# Nanobody variants against a COX assembly mitochondrial protein

The target is a COX assembly mitochondrial protein from Trichomonascaceae, possibly a single domain of it. The site is a helical surface that mixes hydrophobic and charged side chains.

Target sequence: MSSTPATAHTNLSSETSSTTATSASSGRKVPAWMLAPYEEKEVRARCQEQADRMCADKFLAFGRCSEKNQLLFSWKCAEQKKAMIDCVAYWGSTEKFEEVQDRYITEKQEKLRKEGRL

Starting nanobody: QVQLVESGGGLVQAGGSLRLSCAASRRTFDIRSMAWFRQAPGKEREFVAKIRWNSGSTTYGDSVKGRFTISRDNAEYLVYLQMDSLKPEDTAVYYCAAGVYYRSGGRILRYDYWGQGTQVTVSS

Folding the sequences together gives this model.
Amino acid sequence: MSSTPATAHTNLSSETSSTTATSASSGRKVPAWMLAPYEEKEVRARCQEQADRMCADKFLAFGRCSEKNQLLFSWKCAEQKKAMIDCVAYWGSTEKFEEVQDRYITEKQEKLRKEGRL
Amino acid sequence: QVQLVESGGGLVQAGGSLRLSCAASRRTFDIRSMAWFRQAPGKEREFVAKIRWNSGSTTYGDSVKGRFTISRDNAEYLVYLQMDSLKPEDTAVYYCAAGVYYRSGGRILRYDYWGQGTQVTVSS
């Protein structure tokens, strides 16, 4: 027993709480490094909050142009609309989504560790 | 064309309160959220608050968190921004916007519909 460190590594791997972070919504077990559906909604909300903050300048620029040019804004505000769309595309990219997701998972794991559940 | 109409702006002393309203046309079937943005002269344009229409969940900009509350009227396309503990730094034109779901890239809402803005002035 005490002379078998590799078995302890295997047990630590299998015990690394992949089964303790379970999803409450579907009855499936969700590892701590994986997100339940309600957690994915939270990550999406965080992505939107980040985009709202980072793109506010472009959103408002389009909004003011759109108001000034009401019925004709579709061609008069093309530059502002493109800037808004490009900003949304940047902050909504897979790369940016994955950065938020990773941060959320890190926070989740730290919270579980503090509660003695990871 | 979607029409958003803001109201409730005005002059108020520091520490005071105001309530802004935004009415959206019922003909706007693609709206997923309503939000407030603001801009003061010489300052950056800033996200203030958002409410998701179906779930009612809310998010706030850091500068207003704890002082502002966004809410909606379930029976109408009305959104409110309750602004408490107002500071001179809150002086700005406040704009209501409606977010539509656009699925290209990452499912980030963009704001296609806007009001004309309402002035809020907080005197010291």
């Amino acid at each position: 027993m005490s002379s078998t460190p590799a078995t302890a590594h295997t047990n630590l791997s299998s015990e690394t709480s992949s089964t303790t972070a379970t999803s409450a919504s579907s009855g499936r077990k969700v590892p701590a490094w994986m997100l339940a559906p309600y957690e994915e909604k939270e990550v999406r909300a965080r992505c939107q909050e980040q985009a709202d903050r980072m793109c506010a300048d472009k959103f408002l620029a389009f909004g003011r142009c759109s108001e000034k040019n009401q019925l004709l804004f579709s061609w008069k505000c093309a530059e502002q609309k493109k800037a808004m769309i490009d900003c949304v595309a940047y902050w909504g990219s897979t790369e940016k989504f994955e950065e938020v997701q990773d941060r959320y998972i890190t926070e989740k794991q730290e919270k579980l560790r503090k509660e003695g559940r990871l | 064309q979607v029409q958003l109409v803001e109201s409730g702006g005005g002059l108020v002393q520091a520490g005071g309160s105001l309530r802004l309203s935004c009415a959206a046309s019922r003909r706007t079937f693609d709206i997923r959220s309503m939000a407030w943005f603001r801009q003061a002269p010489g300052k950056e344009r800033e996200f203030v608050a958002k409410i998701r229409w179906n779930s009612g969940s809310t998010t706030y900009g850091d500068s207003v968190k704890g002082r502002f509350t966004i809410s909606r009227d379930n029976a109408e396309y009305l959104v409110y921004l309750q602004m408490d503990s107002l500071k001179p730094e809150d002086t700005a034109v406040y704009y209501c916007a409606a977010g539509v779901y656009y699925r290209s890239g990452g499912r980030i809402l963009r704001y296609d519909y806007w009001g004309q803005g309402t002035q809020v002035t907080v005197s010291s």

Numbering runs sequentially along each chain and follows no antibody scheme. All structures and binding effects here are computed, not measured. Each variant is built on and compared with the incumbent, the best design so far.

## p.Gly105Ala + p.Asp112Tyr

These CDR3 replacements are predicted to impair binding severely. Binder Gly105 has no steady contact, and Asp112 only grazes target Phe62 and Met84. The variant has no reliable pose. Tyrosine may be too bulky, but neither replacement is isolated.

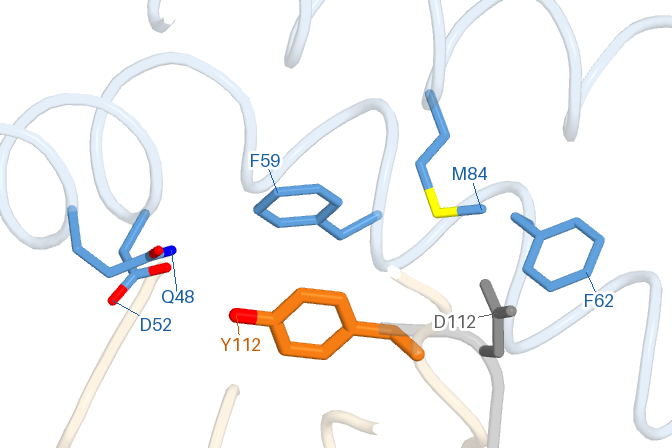
Close-up of p.Asp112Tyr on the incumbent's pose, with the old side chain gray, the new one orange and target residues, including Phe62 and Met84, blue. Throughout, dashed lines are the polar contacts of just the one model drawn; only those that persist from model to model count as bonds in the text.

## p.Arg52Gly

With glycine at CDR2 position 52, the nanobody is less likely to bind, by the model. Its arginine only brushes target Gln48, so contacts do not explain why the pose becomes uncertain. Glycine might loosen the loop.

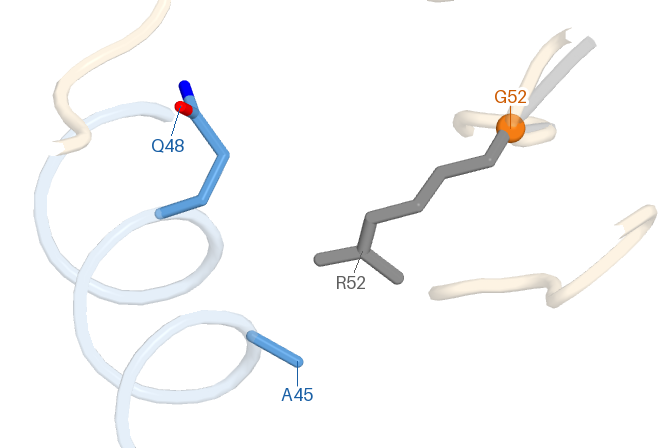
p.Arg52Gly on the incumbent's pose, near target Ala45 and Gln48.

## p.Gly105Tyr

Tyrosine at CDR3 position 105 leaves predicted binding about the same. The pose shifts, but neither residue touches the target steadily, suggesting room for bulk without any reward. The starting design remains the incumbent.

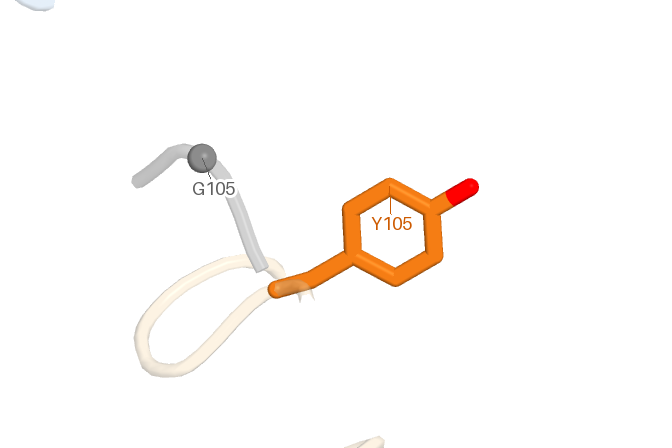
p.Gly105Tyr with the old binder laid onto the new pose, and no target residue close enough to draw.

## p.Ile108Tyr + p.Tyr111Glu

The modelled interface deteriorates sharply with this CDR3 pair. Binder Ile108 nestles against target Cys47, Gln48, Ala51, Val88 and Gly92, while Tyr111 hydrogen-bonds to target Asp52 and rests on Phe59. No dependable pose survives. Tyrosine could crowd the first patch, and glutamate could repel Asp52.

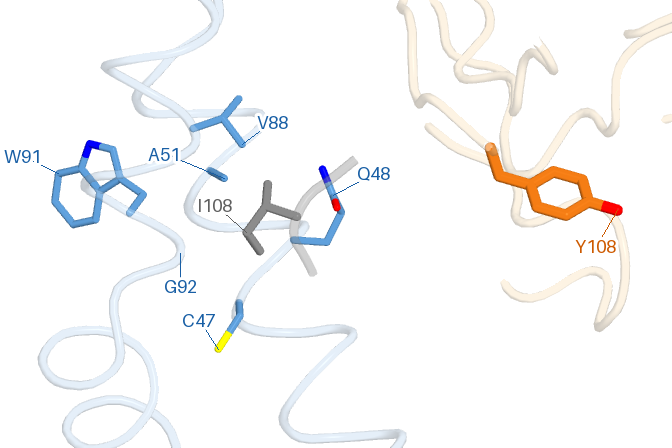
p.Ile108Tyr on the incumbent's pose, among target Cys47, Gln48, Ala51, Val88, Trp91 and Gly92.

## p.Leu109Glu + p.Asp112Gly

This CDR3 variant is far less likely to bind, by the model. Binder Leu109 lies against target Gln48 and hydrogen-bonds to it through the backbone, whereas Asp112 hardly reaches the target. The model cannot place the variant with confidence. Added charge or added flexibility could be responsible.

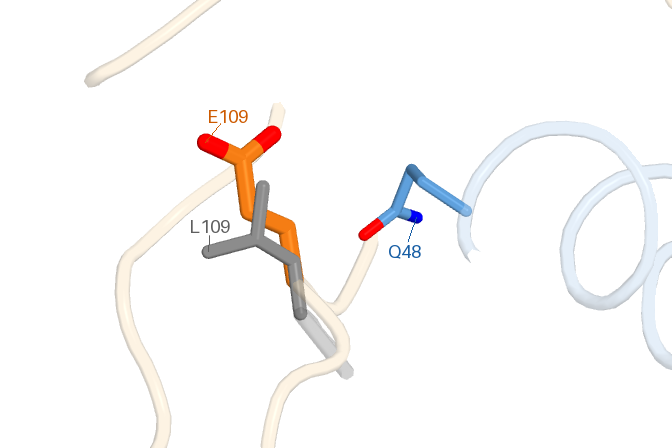
p.Leu109Glu beside target Gln48.

## p.Arg52Gly + p.Leu109Glu

Combining these replacements is predicted to impair binding greatly. Both binder positions border target Gln48 in the incumbent, and the variant has no trustworthy pose. The setback exceeds that of p.Arg52Gly alone, suggesting that glutamate adds a cost in this background.

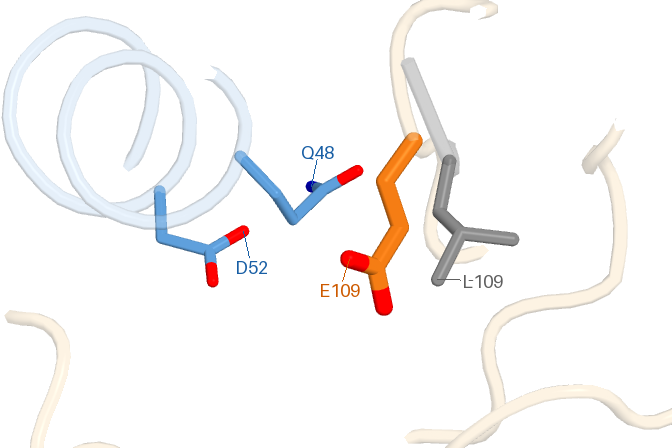
p.Leu109Glu on the incumbent's pose, near target Gln48 and Asp52.

## p.Ile108Leu

Leucine at CDR3 position 108 is predicted to improve binding. It keeps isoleucine's contacts with target Cys47, Gln48, Val88 and Gly92 but leaves Ala51. Its different branching may fit more comfortably, though the contacts alone do not explain the gain. This variant becomes the incumbent.

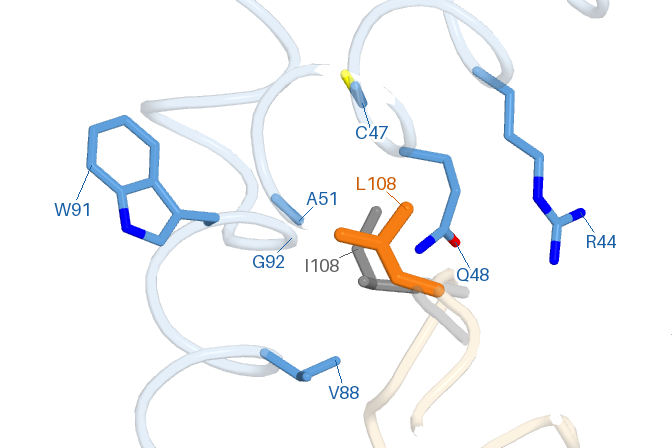
p.Ile108Leu among target Cys47, Gln48, Ala51, Val88 and Gly92.

## p.Tyr111His

Histidine at CDR3 position 111 makes the modelled interface deteriorate drastically. Tyrosine both hydrogen-bonds to target Asp52 and packs against Phe59, and without it the pose is unreliable. The shorter, more polar histidine probably cannot do both jobs.

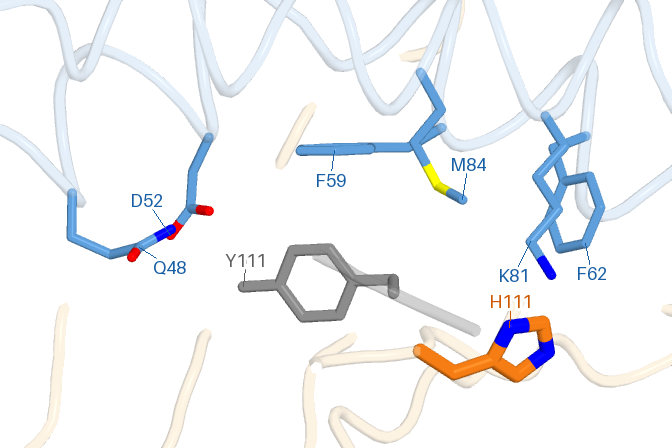
p.Tyr111His on the incumbent's pose, near target Asp52 and Phe59.

## p.Leu109Gln + p.Arg110Asn

With two amides in CDR3, the design is much less likely to bind, by the model. Binder Leu109 meets target Gln48, and Arg110 lies along target Met84 and Ile85, close to the like-charged Lys81. No convincing pose remains. Lost packing may outweigh any relief from repulsion, though the replacements cannot be separated.

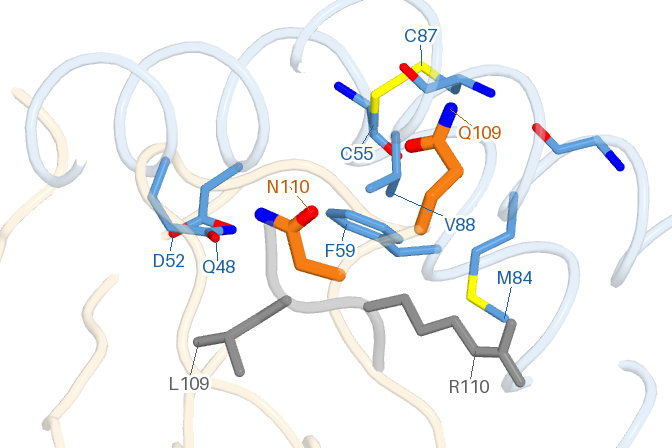
p.Leu109Gln + p.Arg110Asn on the incumbent's pose, near target Gln48, Met84 and Val88.

## p.Leu108Ile + p.Leu109Trp

A large deterioration of the modelled interface follows these CDR3 replacements. The two leucines cover target Gln48 and the patch beside it, and the variant finds no settled pose. Isoleucine is accommodated in the starting design, so the bulky tryptophan is the likelier cause.

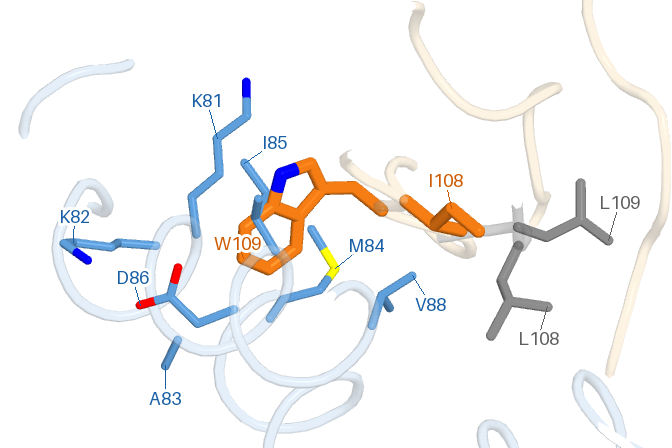
p.Leu108Ile + p.Leu109Trp on the incumbent's pose, with target Lys81, Met84, Ile85 and Val88.

## p.Lys50Leu + p.Tyr111Phe

This pair is predicted to impair binding heavily. Lys50 in CDR2 forms a salt bridge with target Asp52, and Tyr111 in CDR3 hydrogen-bonds to the same carboxylate. Neither new side chain can make those bonds, which plausibly explains the uncertain pose, although their separate costs are unknown.

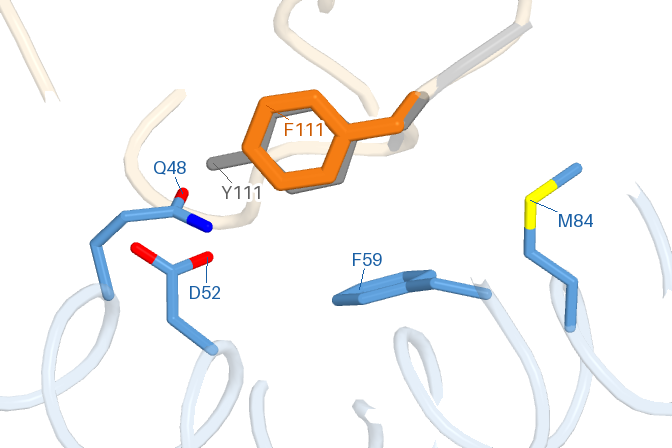
p.Tyr111Phe on the incumbent's pose, near target Asp52 and Phe59.

## p.Leu109Glu + p.Asp112Glu

The modelled interface improves with two glutamates in CDR3. Binder Glu109 preserves the packing and backbone hydrogen bond with target Gln48. Glu112, one carbon longer than aspartate, forms a new salt bridge with target Lys81, while framework Trp114 loses contact with target Phe62.

The bridge is a plausible source of the gain, given how Glu109 fares with other partners, but neither replacement is tested alone. Both pass into the new incumbent.

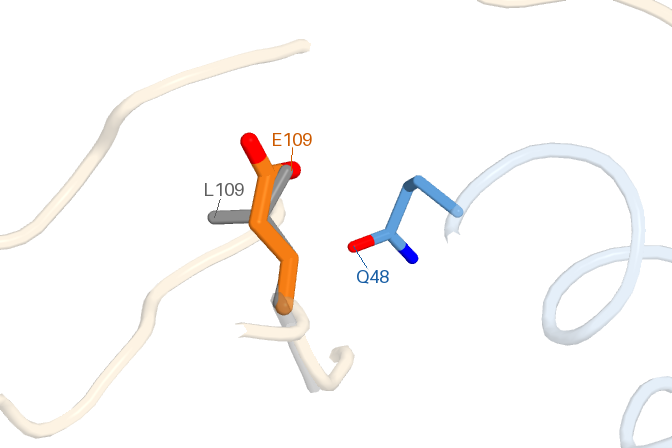
p.Leu109Glu next to target Gln48.

## p.Leu108Phe

Phenylalanine at CDR3 position 108 leaves the nanobody far less likely to bind, by the model. Leucine sits against target Cys47, Gln48 and Gly92, whereas the aromatic variant has no credible pose. The patch appears too tight for a rigid ring, consistent with the earlier variant carrying tyrosine here.

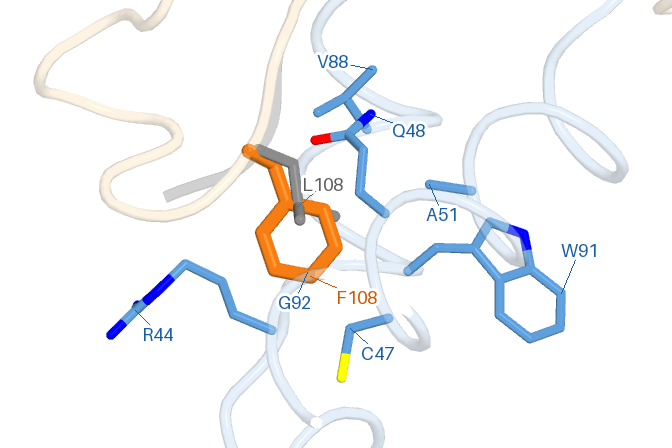
p.Leu108Phe among target Cys47, Gln48, Val88, Trp91 and Gly92.

## p.Asn54Glu + p.Leu108Ile

Together, these replacements are predicted to improve binding. Binder Ile108 adds target Ala51 and Val88 to leucine's contacts, while CDR2 position 54 has no steady contact before or after. The extra packing may help, but leucine is preferred in the earlier direct comparison, so an indirect effect of Glu54 is also possible. This variant takes over as incumbent.

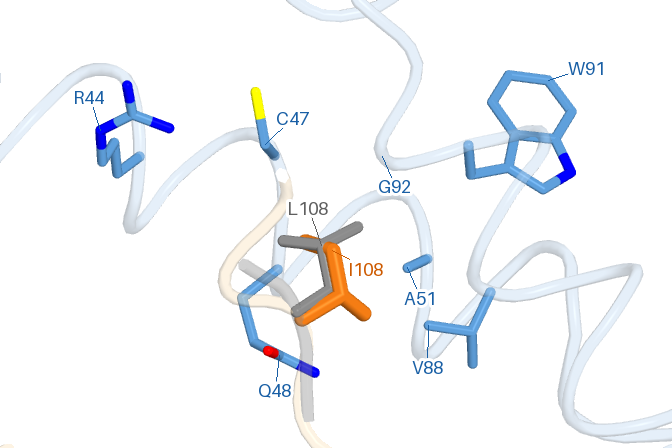
p.Leu108Ile among target Cys47, Gln48, Ala51, Val88 and Gly92.

## p.Ile108Leu + p.Arg110Gly

With this CDR3 pair, the design is more likely to bind, by the model. Binder Leu108 trades target Ala51 and Val88 for Trp91. Arg110 packs against target Met84, Ile85 and Val88, whereas glycine only skims Phe59, Met84 and Val88.

Elsewhere, binder Tyr102 gains target Lys81 and Met84, and framework Phe37 gains target Leu60. Removing arginine may make room for Tyr102, although neither replacement can take sole credit. Both are kept.

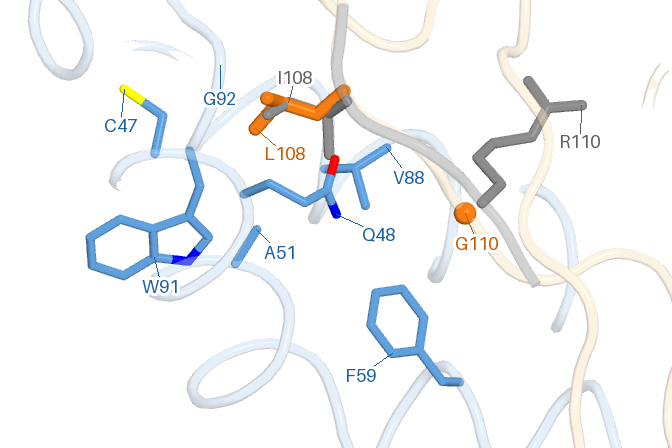
p.Ile108Leu + p.Arg110Gly near target Gln48, Phe59, Val88 and Trp91.

## The resulting design

The best design overall carries p.Asn54Glu + p.Ile108Leu + p.Leu109Glu + p.Arg110Gly + p.Asp112Glu. It is predicted to bind far better than the starting nanobody, with a confidently modelled interface.

Final nanobody: QVQLVESGGGLVQAGGSLRLSCAASRRTFDIRSMAWFRQAPGKEREFVAKIRWESGSTTYGDSVKGRFTISRDNAEYLVYLQMDSLKPEDTAVYYCAAGVYYRSGGRLEGYEYWGQGTQVTVSS

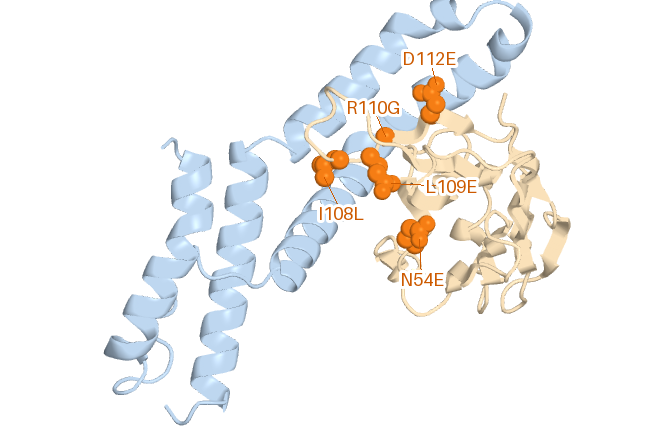
The final complex, with the target pale blue, the binder pale orange and side chains that differ from the start as orange spheres.

## What this target wants from a binder

The predictions favor polar partners for target Asp52, supplied by binder Lys50 and Tyr111, with the tyrosine ring also covering target Phe59. Binder position 108 suits a branched aliphatic side chain against target Cys47, Gln48 and Gly92, and the choice between leucine and isoleucine may depend on context.

Binder position 109 holds target Gln48 through its backbone and accepts glutamate in designs where Glu112 reaches target Lys81. Gly110 is favored alongside Leu108, with binder Tyr102 covering target Lys81, Met84 and Ile85.

The framework contributes too, though no variant tests it. Binder Phe37, Tyr95 and Trp114 pack around target Leu60, and binder Arg45 forms a salt bridge with target Asp57.

The predictions argue against aromatic rings at binder position 108, replacing Tyr111 and putting glycine in place of Arg52. More tentatively, they disfavor tryptophan at 109 and glycine or tyrosine at 112, each seen only in combination.